The starting design was a 73-residue helical minibinder that lay with its first two helices against a cyclic nucleotide-binding domain-containing protein from Hyphomicrobiales. All structures here, and every verdict on whether a swap helped, hurt or left binding alone, came from computation rather than measurement.

Target: MVVSAPDMRAFLLTTPFFGGLSDPSLDLLMSMLVECRFEAGATVVAEDEPGRSMFIVKSGRLAVSKRADAGSVIPISVLEPGDFFGEMTLIEMQNRSATVVAESPTVLYELTAQKLYACYKADIHAYVIVLQNINRELCRRLRRADDRFAGHQVGKDEAPADEWAVTPRPIRP

Starting binder: GAAEEFRASMDEFMNFMRDNADDLTEEEMEKFMAVNAEFVRLFFANGGRVTREEYEELAREMRAIMEAIRARQ

In silico complex, binder last:
């Protein structure tokens, strides 16, 4: 049966993306999300394409990859329920830095740049909190990358953090 | 390390901007958005690795924005 708004709300409150929002602000943001469904094997975003949406993984599993210079595909990471991706294109105009493919039947919530701008106009406090939550995630990703590059101890045998990390990725501006 | 020090600076900045969100001028909001855009650019340009100097430069900018807002309040 169709999932109700209370079930969606309960899920979103388990994710860091929605931390700190008041009930009215959360309701506003929920009204801006669009549920998207993908079959296993479907491409959600493709490297180098323009795109101004972020996504939150409600269910399923997705693989992140990039093309190598020789045209082969390099696996980068895996996304699981609660993860979000694509948020950086909402803040800075960049083409997609990687390809994301659903590995299983997948449900995502999509937030477009237009909707985020509408949030800015309707509820500036919620907009700032959303940016704060995105920045916290980016700082977390940078801290992980920094630890790895600083010769952190795991030695040369780093844990397979790529399976959990979003995307420490080198891209050409 | 440098990333941890920067996270603290960013948390302070974001808390300040959140607490003052209703009082920001258009110019102040533009500066706030520019800081966020620069942070994203550093992420992309460095492959997820940012130098101590880059962290410190952005932190100085964040502090300057906060100081300017406090001065007009």

The binder's first helix ran along a helical stretch of the target from I124 to D146. Its second helix shared that surface and reached across to the target's M88, I91 and E92, while the third stood mostly clear. This design was the first reference, the best so far, on which a swap was made and against which it was judged.

The first round, V40->L, weakened predicted binding. The valine, on the second helix, had nestled against the target's M88, I91 and E92, and with leucine the complex could not be modelled reliably. Leucine is also hydrophobic but reaches farther, so it may have overfilled the space.

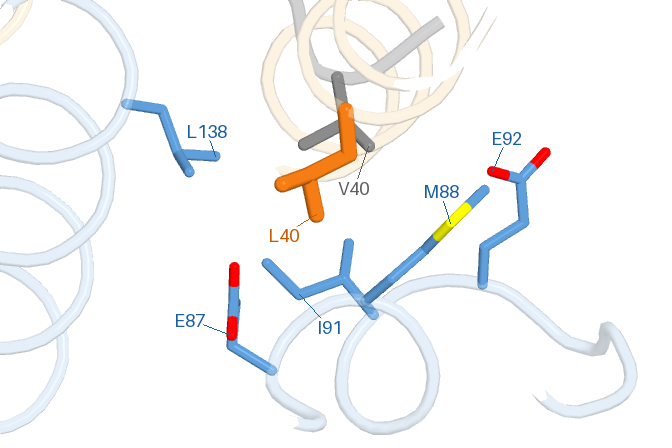
V40->L beside the target's M88, I91 and E92, with the old side chain gray, the new one orange and target residues blue. In every panel, a dashed line is a polar contact in that particular model; the text counts only contacts that most of the models share.

N36->I also gave weaker predicted binding. One turn back along the same helix, the asparagine had hydrogen-bonded to the target's N135. No dependable structure emerged for the variant, but an isoleucine side chain cannot make that bond and probably left the target's amide without a partner.

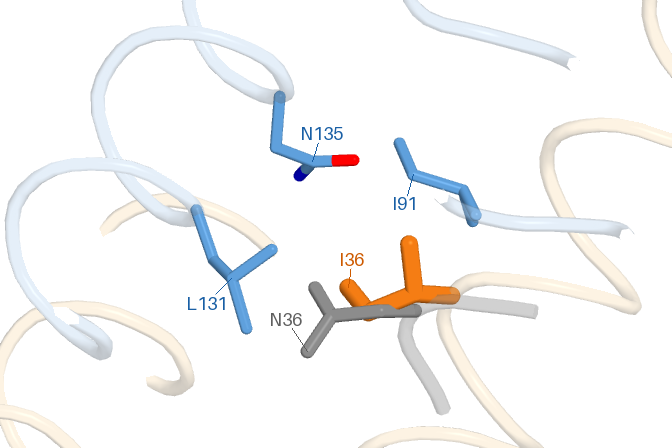
N36->I with the target's I91, L131 and N135.

With N15->R, on the first helix, predicted binding fell sharply. The binder's N15 had formed a hydrogen bond with the target's Q132. A long cation might be unwelcome near the target's R136, but the variant's placement was too uncertain to establish a cause.

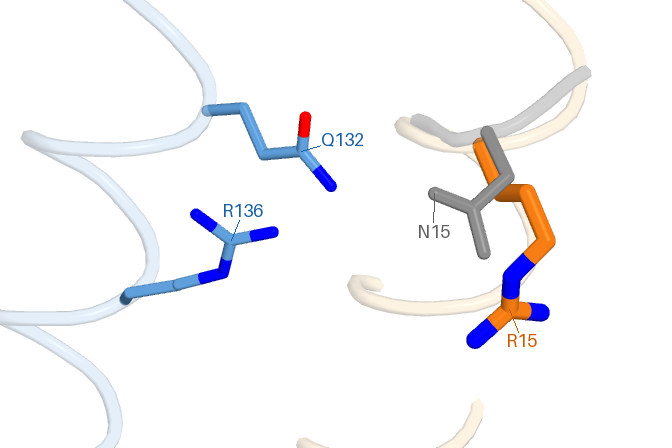
N15->R near the target's Q132 and R136.

Next came F44->Y, and predicted binding was weaker. Late in the second helix, the phenylalanine had rested on the target's M88 and Q94. Tyrosine kept M88 and traded Q94 for a hydrogen bond to the target's E87. Meanwhile the target's E92 lost both its contact with the binder's V40 and its salt bridge to the binder's R41, which plausibly cost more than the new bond returned.

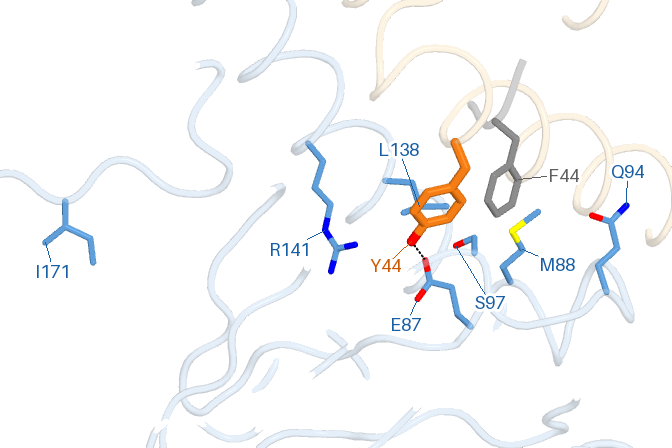
F44->Y among the target's E87, M88 and Q94.

F39->Y lowered predicted binding as well. This second-helix ring had sat at the center of the interface, against the target's N135, L138, C139 and L142. The variant yielded no trustworthy model, though I suspect the added hydroxyl lacked either room or a partner to pay for its burial.

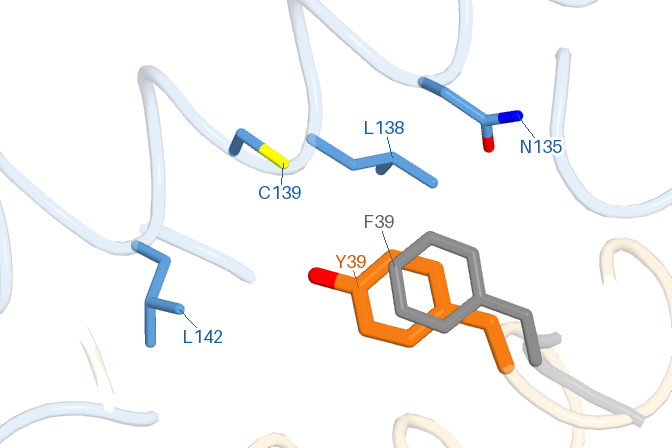
F39->Y facing the target's N135, L138, C139 and L142.

At the same position, F39->Q made predicted binding much weaker. Again the binder could not be placed with confidence. Glutamine is polar and gives up the ring altogether, so the two swaps together suggested that this patch preferred a broad, wholly nonpolar side chain.

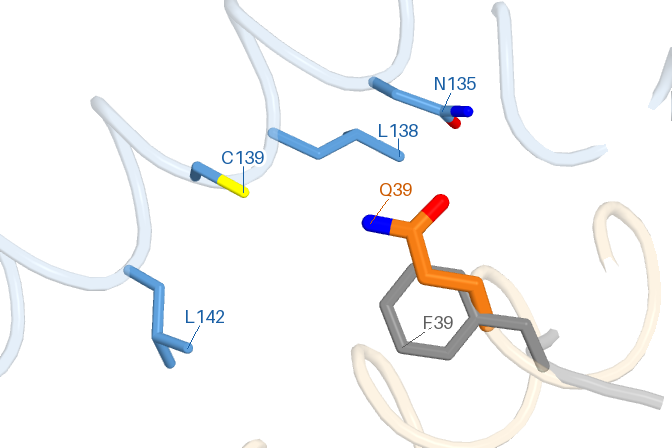
F39->Q facing the target's N135, L138, C139 and L142.

Round seven tried A21->F, which was predicted to bind more weakly. Near the end of the first helix, the alanine had fitted against the target's I124 and H125. A phenyl ring was probably too bulky for so close an approach, although there was no reliable geometry to confirm a clash. The starting design was still the reference.

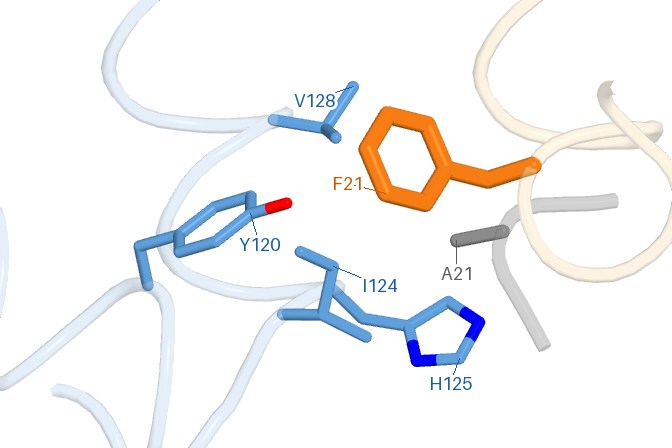
A21->F with the target's Y120, I124, H125 and V128.

Y55->M, on the third helix, strengthened predicted binding and became the reference. Both side chains only grazed the target's L142. Elsewhere, the binder's F6 picked up a contact with L142, and its F39 lost one with the target's N135. A flexible methionine may have let nearby side chains settle differently, but the contacts did not clearly explain the gain.

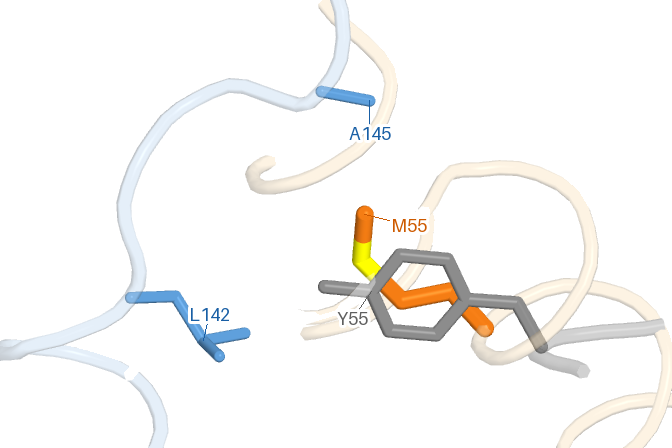
Y55->M near the target's L142 and A145.

On that new background, M10->A brought a large drop in predicted binding. The methionine had extended from the first helix onto the target's N135 and C139. The variant's arrangement was unresolved, but a lone methyl group would likely leave a hollow in the middle of the interface.

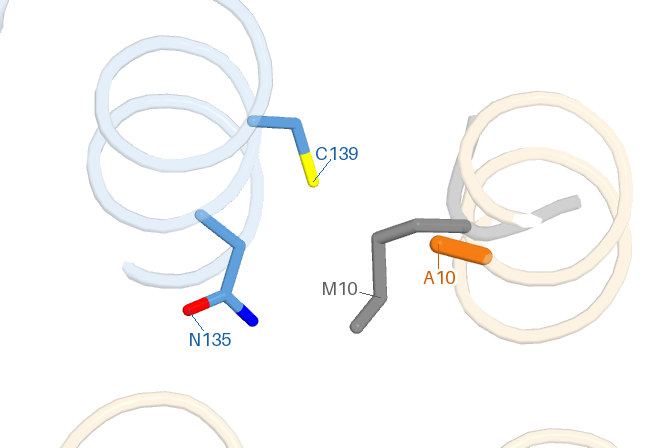
M10->A opposite the target's N135 and C139.

Predicted binding was also far weaker after F6->I. The ring, early in the first helix, had covered the target's C139 and L142, whereas isoleucine scarcely reached L142. The binder shifted, its F39 regaining the target's N135 and its R41 losing the salt bridge to the target's E92. The ring apparently helped to seat the whole binder.

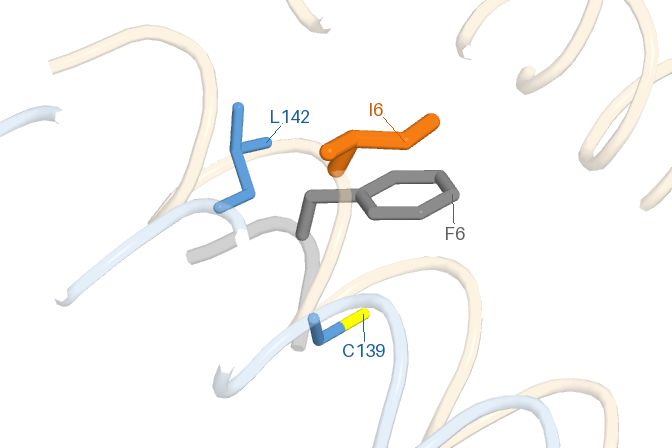
F6->I beside the target's C139 and L142.

R7->E gave stronger predicted binding and joined M55 in the reference. The arginine, on the first helix, had leaned on the target's C139 while holding its positive charge close to the target's R143. Glutamate preserved the C139 contact and formed a salt bridge with R143. Turning a repulsion into an attraction was the likely source of the gain.

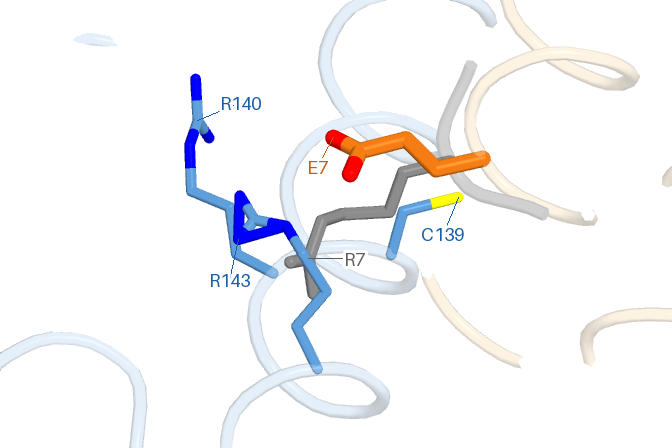
R7->E with the target's C139, R140 and R143.

Round twelve returned to N15->R, and this time predicted binding was essentially unchanged, so the reference stood. Arginine gave up the hydrogen bond to the target's Q132 and merely brushed that residue. Its earlier penalty evidently depended on the background. Perhaps a binder carrying M55 and E7 was seated securely enough to absorb the change, though neither swap could be singled out.

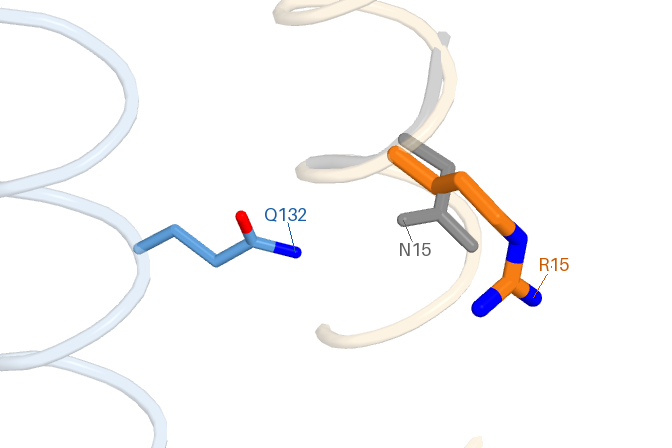
N15->R next to the target's Q132.

E7->Y weakened predicted binding greatly. Tyrosine lay against the target's R143 and hydrogen-bonded to its D146, but the salt bridge and the contact with the target's C139 were gone. The binder's A3 also came away from the target's L142, R143 and D146. New contacts from the binder's M14 and A21, to the target's N135 and V128 respectively, seemingly could not make up for the lost charge pair and the loosened start of the helix.

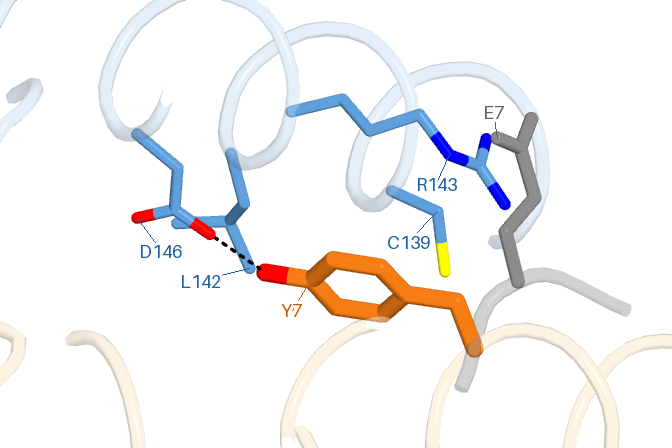
E7->Y among the target's C139, L142, R143 and D146.

N15->T left predicted binding about where it was and was not kept. Like arginine, threonine made only glancing contact with the target's Q132. Two quite different side chains had now dropped that hydrogen bond at no clear cost, suggesting that it contributed little in this reference.

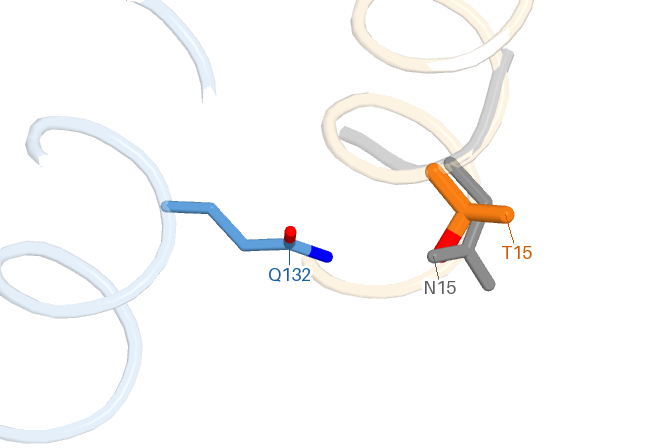
N15->T next to the target's Q132.

With E7->D, predicted binding held steady, and glutamate stayed. Although shorter by a methylene, aspartate still touched the target's C139 and kept the salt bridge to its R143, also packing against that arginine. Charge appeared to matter more here than length.

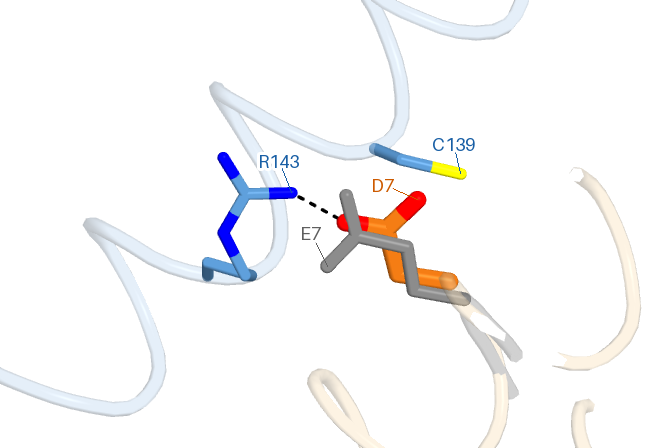
E7->D with the target's C139 and R143.

The best design overall was R7->E/Y55->M, with a confidently modelled interface and far stronger predicted binding than the start.

Final binder: GAAEEFEASMDEFMNFMRDNADDLTEEEMEKFMAVNAEFVRLFFANGGRVTREEMEELAREMRAIMEAIRARQ

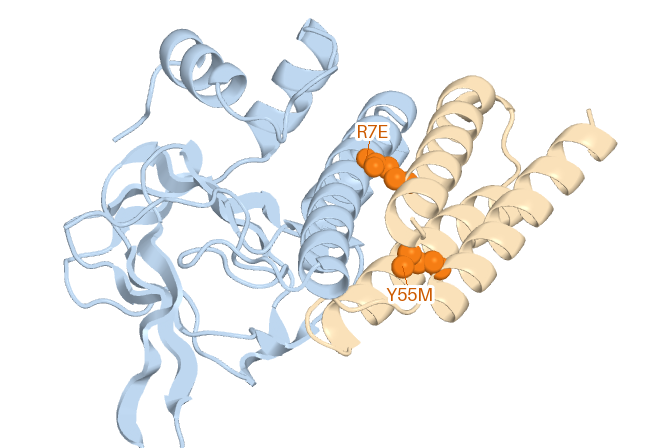
The final complex, with the target pale blue, the binder pale orange and the side chains from R7->E/Y55->M as orange spheres.

Taken together, the predictions favored a closely fitted nonpolar core over the target's surface from N135 to L142, supplied by the binder's F6, M10 and F39. Around it they preferred a compact valine at binder position 40, phenylalanine over tyrosine at 44, a small residue at 21 and a hydrogen-bonding asparagine at 36. Position 7 did best with an acid, either glutamate or aspartate, opposite the target's R143. Methionine was preferred to tyrosine at 55, on the fringe of the interface, and position 15 tolerated both swaps tried once E7 and M55 were present. The predictions argued against trimming the core side chains, adding polar groups at 39 or 44, adding bulk at 21 or 40, and facing the target's R143 with a positive charge or a large neutral ring.